Client: The target is a bacterial protein with a GntR-type helix-turn-helix domain. Its sequence: MKFKESKSIYLQIADRICDEILQGQYPEEERIPSVREYAGTVEVNANTVVRTYDYLQGLEIIYNKRGIGYFVSTGAKERIITLRKDTFLHEDLPEFFRQLKTLEISMDEIDKMYKKYLEQQ

The starting nanobody: QVQLVESGGGLVRPGGSLRLSCAASGSTFRIYAMGWYRQAPGKQRELVARIFNDGSTRYADSVKGRFTISRDNAKNAVYLQMNSLKPEDTAVYYCNAIKVGRDGGDYWGQGTQVTVSS

Predicted complex (target, then binder):
């Protein structure tokens, strides 16, 4: 029997930070909260935020100035969008298509629903 | 999940070249940002090179002009061509993969030893 794991907490925090960057809360080249400050804000162990910041550094979304703090990388907004778009198109969209095929939902139905969604924005 | 297996390490004289390979399996390779890190004895692991999904690359200053990272999405592989090797390049080299999304995270190989010595 296979079990699904929930998405790791450090990845959920990483997604939140990426959203905050995209929304303009943390402009490019500006400081983000310290590990301790962010851990207090989201009420998690500081080691979880260390893990999160290491992950974001590996993607060059943030960088560290030793002894000073963490900062948003130049180009971080575009990198977040590009990474998310690529994952969506190559991972999420194929799963969506598989479900449409299984449920016998036509793309004509989806087109109608998307046009209606756009009208309600 | 992605699994990563490095190869191509070895002993080489200063000024020589090596090509490291990393084979990836278990997941869609193209959506990972791939990279090479290295760790010398008594030192912290450091990024050597990164190649993103779109093919853009980054290098540590200490290796610019000598090392080239590349990827082959059809073969699910990433490579590090290391030229003009120096004794200070001696380290264990680790393949790294990072992606975003619902199965996101970072993943590491077991490492391959590179030794540059007379």
């Amino acid at each position: 029997m296979k079990f699904k794991e929930s998405k790791s907490i450090y990845l959920q925090i990483a997604d939140r930070i990426c959203d905050e960057i995209l929304q303009g809360q943390y402009p490019e080249e500006e400081r983000i909260p310290s590990v301790r400050e962010y851990a207090g804000t989201v009420e998690v162990n500081a080691n979880t935020v260390v893990r999160t910041y290491d992950y974001l550094q590996g993607l060059e979304i943030i960088y560290n100035k030793r002894g000073i703090g963490y900062f948003v990388s130049t180009g971080a907004k575009e990198r977040i969008i590009t990474l998310r778009k690529d994952t969506f198109l190559h991972e999420d969209l194929p799963e969506f298509f598989r479900q449409l095929k299984t449920l016998e939902i036509s793309m004509d139905e989806i087109d109608k629903m998307y046009k209606k969604y756009l009208e309600q924005q | 999940q992605v699994q990563l297996v490095e190869s191509g390490g070895g002993l080489v004289r200063p000024g020589g070249s090596l090509r490291l390979s990393c084979a990836a399996s278990g997941s869609t390779f193209r959506i990972y940002a791939m990279g090479w890190y290295r760790q010398a004895p008594g030192k912290q692991r450091e990024l050597v090179a990164r190649i993103f999904n779109d093919g853009s690359t980054r290098y540590a200053d200490s290796v610019k002009g000598r090392f080239t990272i590349s990827r082959d999405n059809a073969k699910n592989a990433v490579y590090l061509q290391m030229n003009s090797l120096k004794p200070e390049d001696t380290a264990v080299y680790y393949c790294n993969a990072i992606k975003v999304g619902r199965d996101g995270g970072d993943y590491w190989g077991q490492g391959t030893q590179v030794t540059v010595s007379s």

What is the site like?

Consultant: Mostly helical, mixing hydrophobic and charged side chains. All structures and binding effects here are model predictions, not experimental findings. Numbering is sequential along each chain, and swaps are always in the binder.

Client: The first candidate is N53D with R58K. In CDR2, Asn53 hydrogen-bonds to target Asp86, and Arg58 salt-bridges target Glu60. True or false: it binds less tightly than the start.

Consultant: False; predicted binding is roughly equal, so the start remains the current lead. Asp53 faces a like charge and Lys58 merely touches Glu60, apparently at little cost.

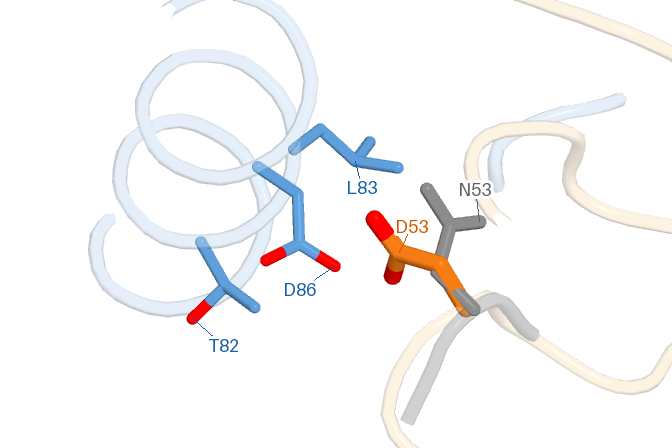
N53D near target Thr82, Leu83 and Asp86, with old side chains gray, new ones orange and target residues blue. Throughout, dashed lines are the polar contacts of just the one model drawn; the text counts only contacts that most of the models share.

Client: Would N53E with G105V disrupt binding? Asn53 bonds to Asp86, while CDR3's Gly105 grazes target Tyr10, Leu11 and Tyr55.

Consultant: Yes, severely, in the prediction. No reliable pose emerges, so contacts cannot say why.

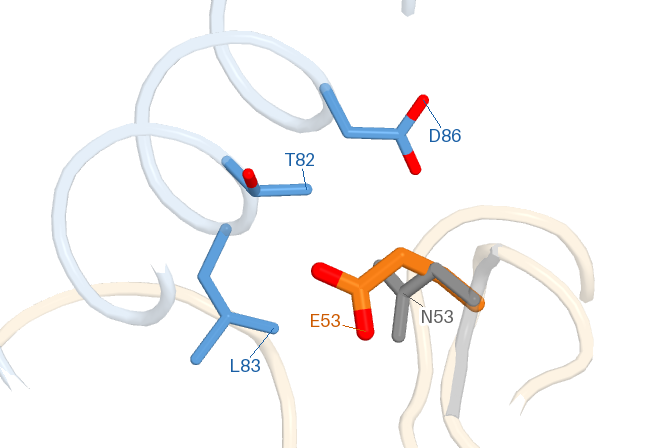
N53E overlaid on the earlier pose, near target Thr82, Leu83 and Asp86.

Client: How do R50H, R58D and I98W alter recognition? Arg50 bonds to target Gly58's backbone, Arg58 pairs with Glu60, and CDR3's Ile98 rests on target Tyr55, Gly58 and Leu59.

Consultant: Predicted recognition worsens greatly, with no dependable pose. Aspartate could repel Glu60, and tryptophan may be too bulky.

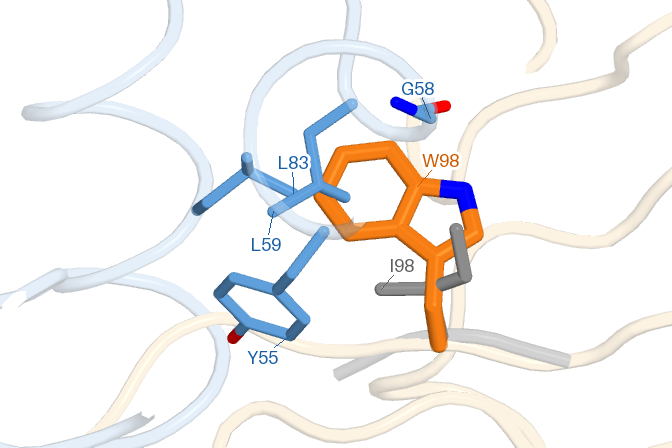
I98W overlaid on the earlier pose, near target Tyr55, Gly58, Leu59 and Leu83.

Client: What does Y32E do to affinity? Tyr32, in CDR1, has no stable target contact.

Consultant: It raises predicted affinity, giving a new lead. The pose shifts: Glu32 lies against target Leu59, and binder Arg30 gains bonds to target Thr87 and Glu91. That repositioning may explain the gain.

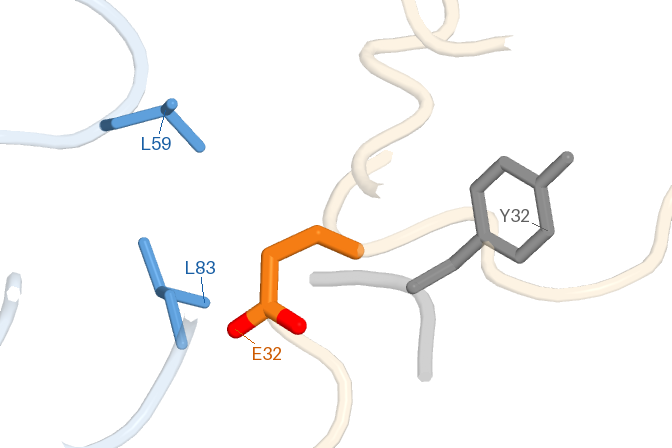
Y32E beside target Leu59 and Leu83.

Client: Would F52L, N53R and G101A loosen the hold? Phe52 touches target Glu60, Asn53 now lacks a steady partner, and Gly101 skims target Thr87 and Glu91.

Consultant: No, the modelled hold tightens, and all three carry forward. Leu52 keeps Glu60, Ala101 hardly touches anything, and Arg53 salt-bridges target Asp86. Charge pairing plausibly helps, though no swap is isolated.

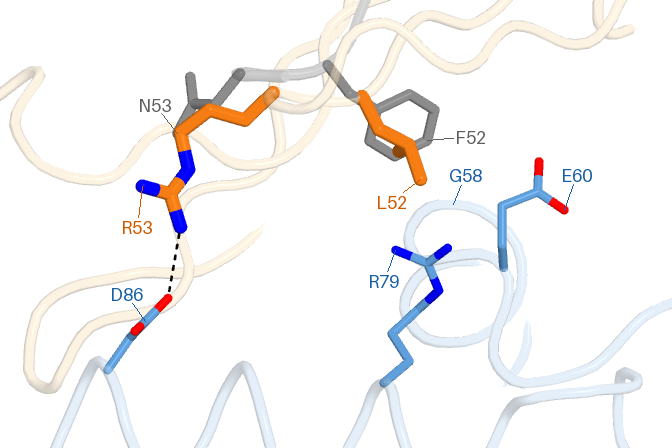
F52L and N53R among target Gly58, Glu60, Arg79 and Asp86.

Client: Characterise R30M with R58H. Arg30 engages target Leu83, Asp86, Thr87 and Glu91; Arg58 pairs with Glu60.

Consultant: Predicted binding is essentially unchanged, so the lead stays. Met30 lies along target Asp86, Thr87 and His90, while His58 nearly leaves Glu60. Packing may offset the lost salt bridges.

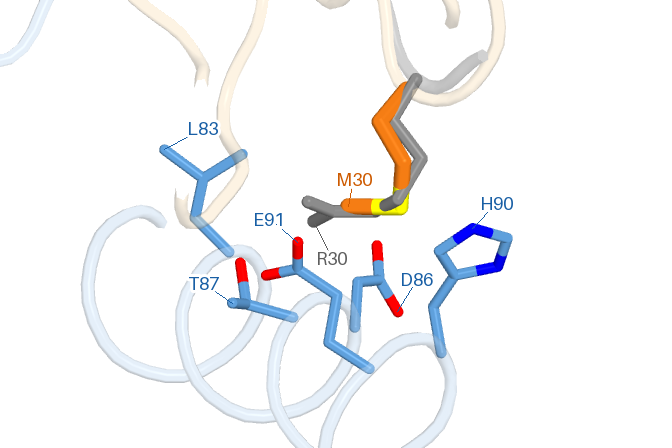
R30M near target Leu83, Asp86, Thr87, His90 and Glu91.

Client: Ala33 just brushes target Gly58. True or false: A33V binds less tightly than the current lead.

Consultant: False; computed binding is similar, and Ala33 stays. Valine reaches target Leu59, but binder Arg50 loses its backbone bond, perhaps an even trade.

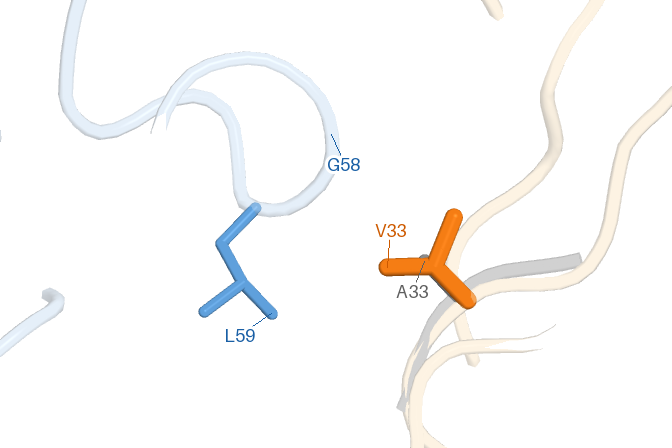
A33V beside target Gly58 and Leu59.

Client: Would L52E with D106Y disrupt binding? Leu52 touches target Glu60; CDR3's Asp106 bonds to target Tyr10 and Arg51.

Consultant: Yes, predicted binding falls sharply. Glu52 pairs with target Arg79 but confronts Glu60's negative charge. Tyr106 loses the Arg51 bridge, and binder Glu32 leaves Leu59. Repulsion or bulk could be responsible.

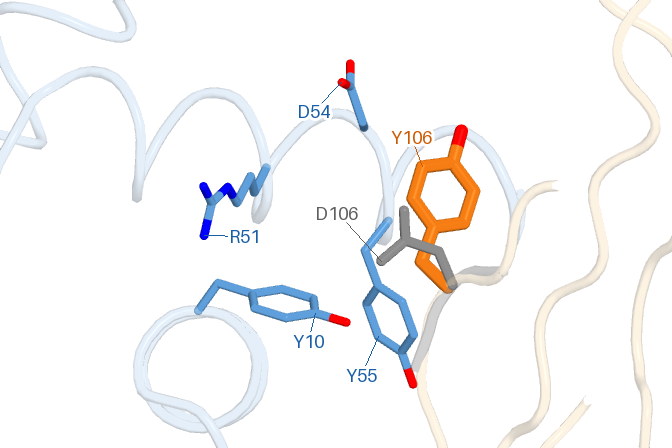
D106Y among target Tyr10, Arg51, Asp54 and Tyr55.

Client: How do R58N and G105I alter recognition? Arg58 bridges to Glu60, and Gly105 sits lightly by target Tyr10, Leu11 and Tyr55.

Consultant: Modelled recognition worsens. Asn58 still hydrogen-bonds to Glu60, but Ile105 adds little, and binder Asp106 loses its Tyr10 bonds. Since histidine was tolerated at 58, I suspect isoleucine disturbs CDR3.

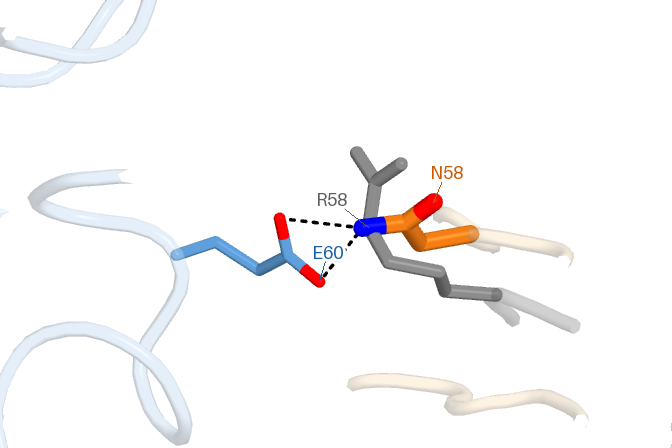
R58N beside target Glu60.

Client: What do R58G, I98T and G105Y do to affinity? The originals meet, respectively, target Glu60, the Tyr55–Leu59 patch and, faintly, Tyr10.

Consultant: They greatly reduce predicted affinity. The binder's Gly58 loses Glu60, Thr98 covers less of the patch, and Tyr105 scarcely touches. Framework contacts appear while binder Arg30 and Arg50 lose backbone bonds, suggesting a displaced binder.

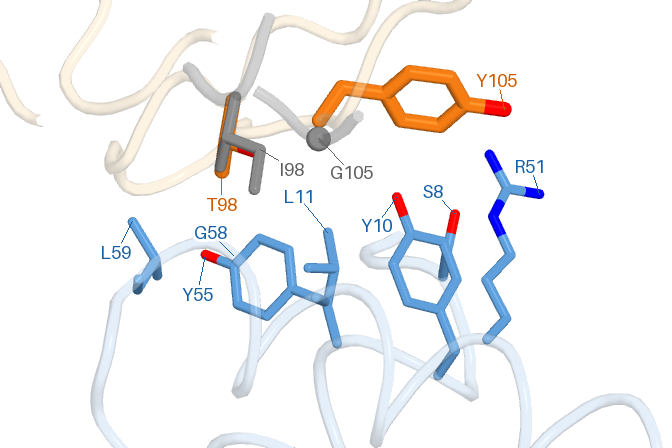
I98T and G105Y near target Ser8, Tyr10, Leu11, Arg51, Tyr55, Gly58 and Leu59.

Client: Would G104Y loosen the hold? Gly104, in CDR3, only grazes target Leu11.

Consultant: Yes, the predicted hold loosens greatly. Tyrosine settles against Leu11, yet binder Asp106 loses its Tyr10 bonds. The loop may need glycine's small size or flexibility.

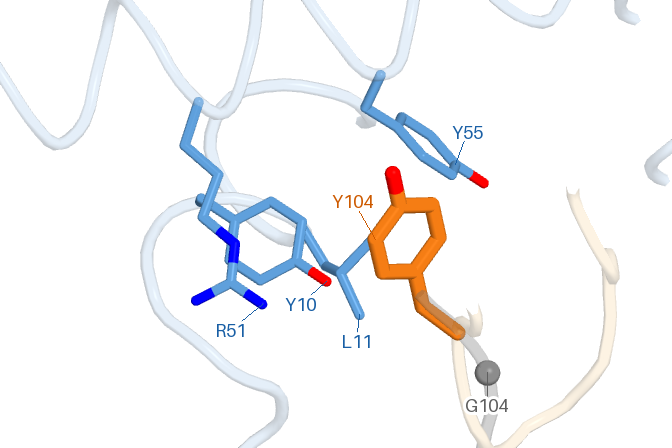
G104Y near target Tyr10, Leu11, Arg51 and Tyr55.

Client: Characterise D54E. The binder's Asp54, in CDR2, hardly reaches target Arg79.

Consultant: Computed binding is about level, so Asp54 stays. The longer glutamate salt-bridges Arg79, but binder Arg30 loses its bond to target Leu83, possibly cancelling the benefit.

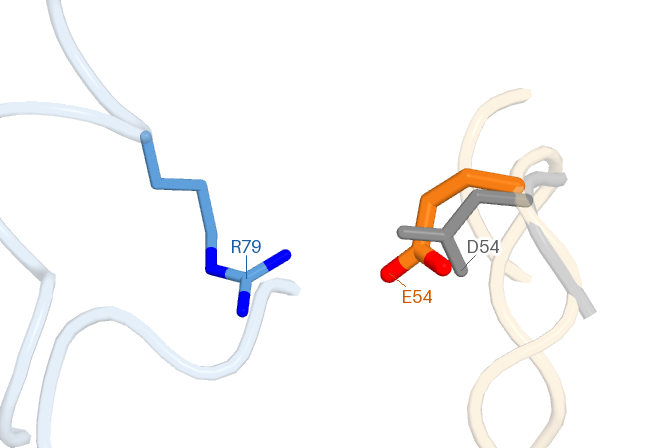
D54E beside target Arg79.

Client: Arg30 bonds to target Leu83, Thr87 and Glu91, Ile98 covers the Tyr55–Leu59 patch, and Arg102 engages target Glu91 and Asp92. True or false: R30V, I98Y and R102A together bind less tightly than the current lead.

Consultant: True, by prediction. Tyr98 keeps the patch, but Val30 and Ala102 make only glancing contacts. Shortening both arginines probably leaves too little touching the target.

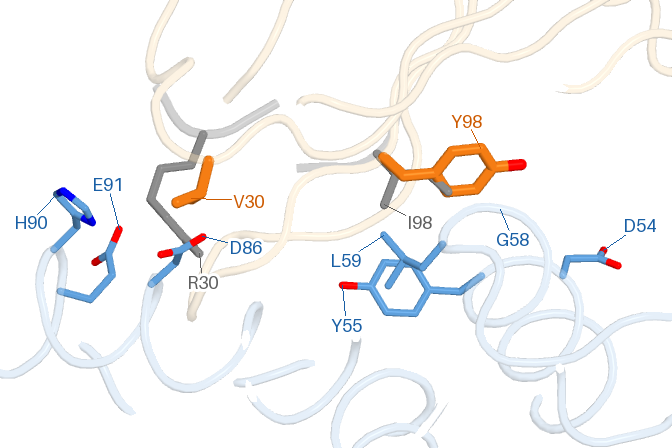
R30V and I98Y near target Asp54, Tyr55, Gly58, Leu59, Asp86, His90 and Glu91.

Client: Would R30M with R102E disrupt binding? These arginines salt-bridge target Glu91 and Asp92, respectively.

Consultant: No, predicted binding looks undisturbed, and the lead stands. Met30 rests on Asp86; Glu102 keeps a backbone bond to Glu91 despite their like charges. Neither bridge seems essential.

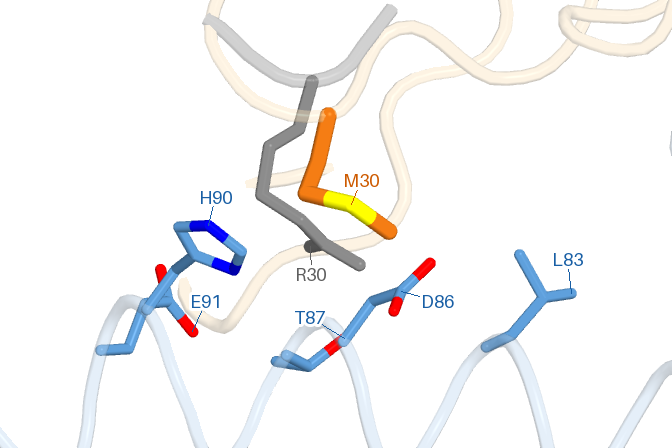
R30M among target Leu83, Asp86, Thr87, His90 and Glu91.

Client: How do R102Y and G105I alter recognition? Arg102 holds target Glu91 and Asp92; Gly105 skims Tyr10, Leu11 and Tyr55.

Consultant: Predicted recognition worsens markedly. Tyr102 retains Glu91, but Ile105 finds no stable partner, and binder Asp106 loses its bonds to Tyr10 and Arg51. Added bulk may distort CDR3.

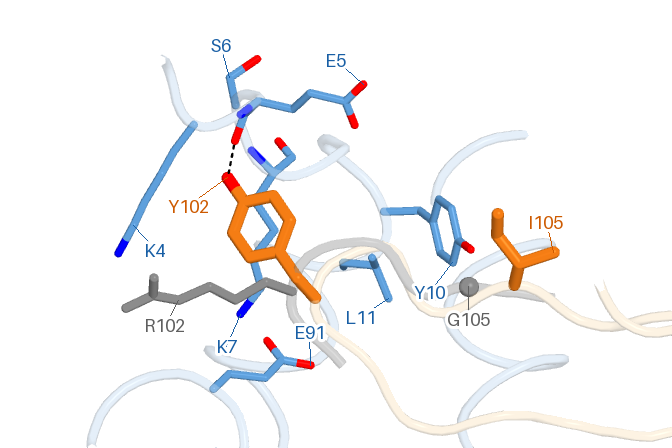
R102Y and G105I near target Lys4, Glu5, Ser6, Lys7, Tyr10, Leu11 and Glu91.

Client: What do S56F and D106T do to affinity? CDR2's Ser56 lacks a steady contact, while Asp106 bonds to target Tyr10 and Arg51.

Consultant: They raise predicted affinity, and both join the lead. Phe56 and binder Arg50 press against target Glu60, and binder Asp54 bridges to Arg79. Thr106 makes only slight contact, so Asp106's bonds are evidently dispensable here. Closer CDR2 packing may be the reason.

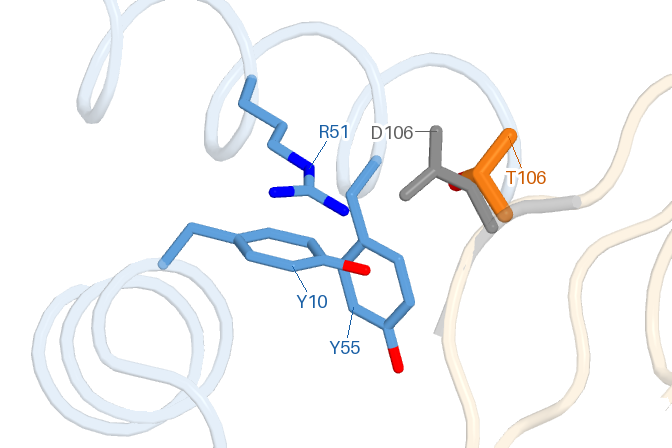
D106T near target Tyr10, Arg51 and Tyr55.

Client: Would D54S with G104L loosen the hold? Binder Asp54 now pairs with target Arg79, and Gly104 brushes Tyr10 and Leu11.

Consultant: Yes, the modelled hold loosens. Ser54 loses Arg79, while Leu104 contacts Leu11. Either the missing bridge or a crowded loop could explain it.

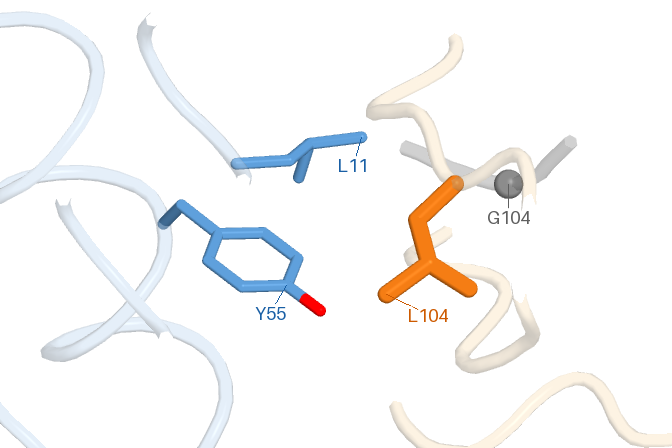
G104L beside target Leu11 and Tyr55.

Client: Characterise E32M, A33S and R58K. Glu32 lies on target Leu59 and Leu83, Ala33 grazes Gly58 and Leu59, and Arg58 pairs with Glu60.

Consultant: Predicted binding is impaired. Ser33 bonds to target Gly58's backbone and Lys58 keeps the bridge, but Met32 loses contact and binder Asp54 releases Arg79. Losing Glu32 may unsettle the pose, though that swap is not isolated.

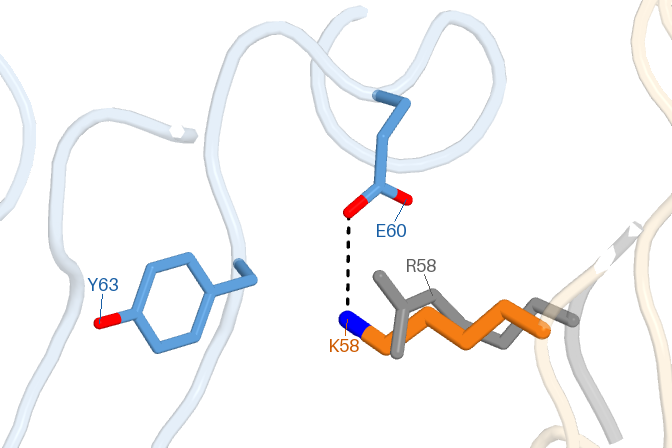
R58K near target Glu60 and Tyr63.

Client: Which design is best overall?

Consultant: The one carrying Y32E, F52L, N53R, S56F, G101A and D106T. It is predicted to bind far better than the start, with a confidently modelled interface.

Its sequence: QVQLVESGGGLVRPGGSLRLSCAASGSTFRIEAMGWYRQAPGKQRELVARILRDGFTRYADSVKGRFTISRDNAKNAVYLQMNSLKPEDTAVYYCNAIKVARDGGTYWGQGTQVTVSS

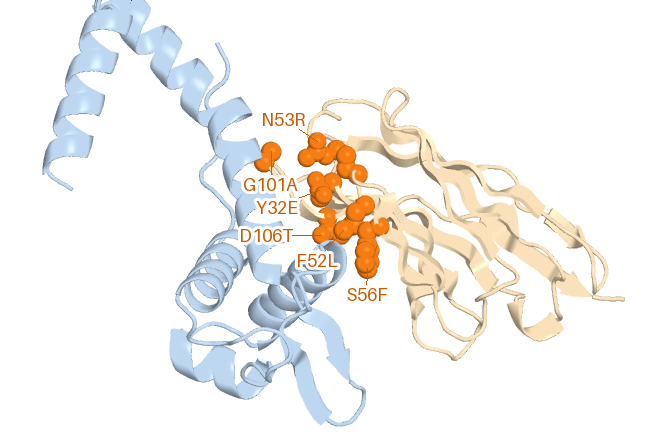
The final complex, target pale blue and binder pale orange, with side chains that differ from the start as orange spheres.

Client: What does this target want from a binder?

Consultant: The predictions favor hydrophobic cover for target Tyr55, Gly58 and Leu59, supplied by binder Ile98 and Val100, with glutamate at 32 lying against target Leu59 and Leu83.

In CDR2 they favor complementary charges: Arg53 for target Asp86, an acid at 54 for Arg79, and Arg50 and Arg58 for Glu60, which Leu52 and Phe56 also flank. Several of these arrived together, so their individual worth is uncertain, and Arg58 can be replaced. Binder position 30 seems to want a long side chain, arginine or methionine, along the target helix bearing Asp86. At 102, the backbone bond to target Glu91 may matter more than charge.

They disfavor enlarging binder Gly104 or Gly105: every such candidate is predicted to bind worse, although only G104Y stands alone. Acids facing target Glu60 and tryptophan or threonine at 98 also look risky, judging from combined swaps.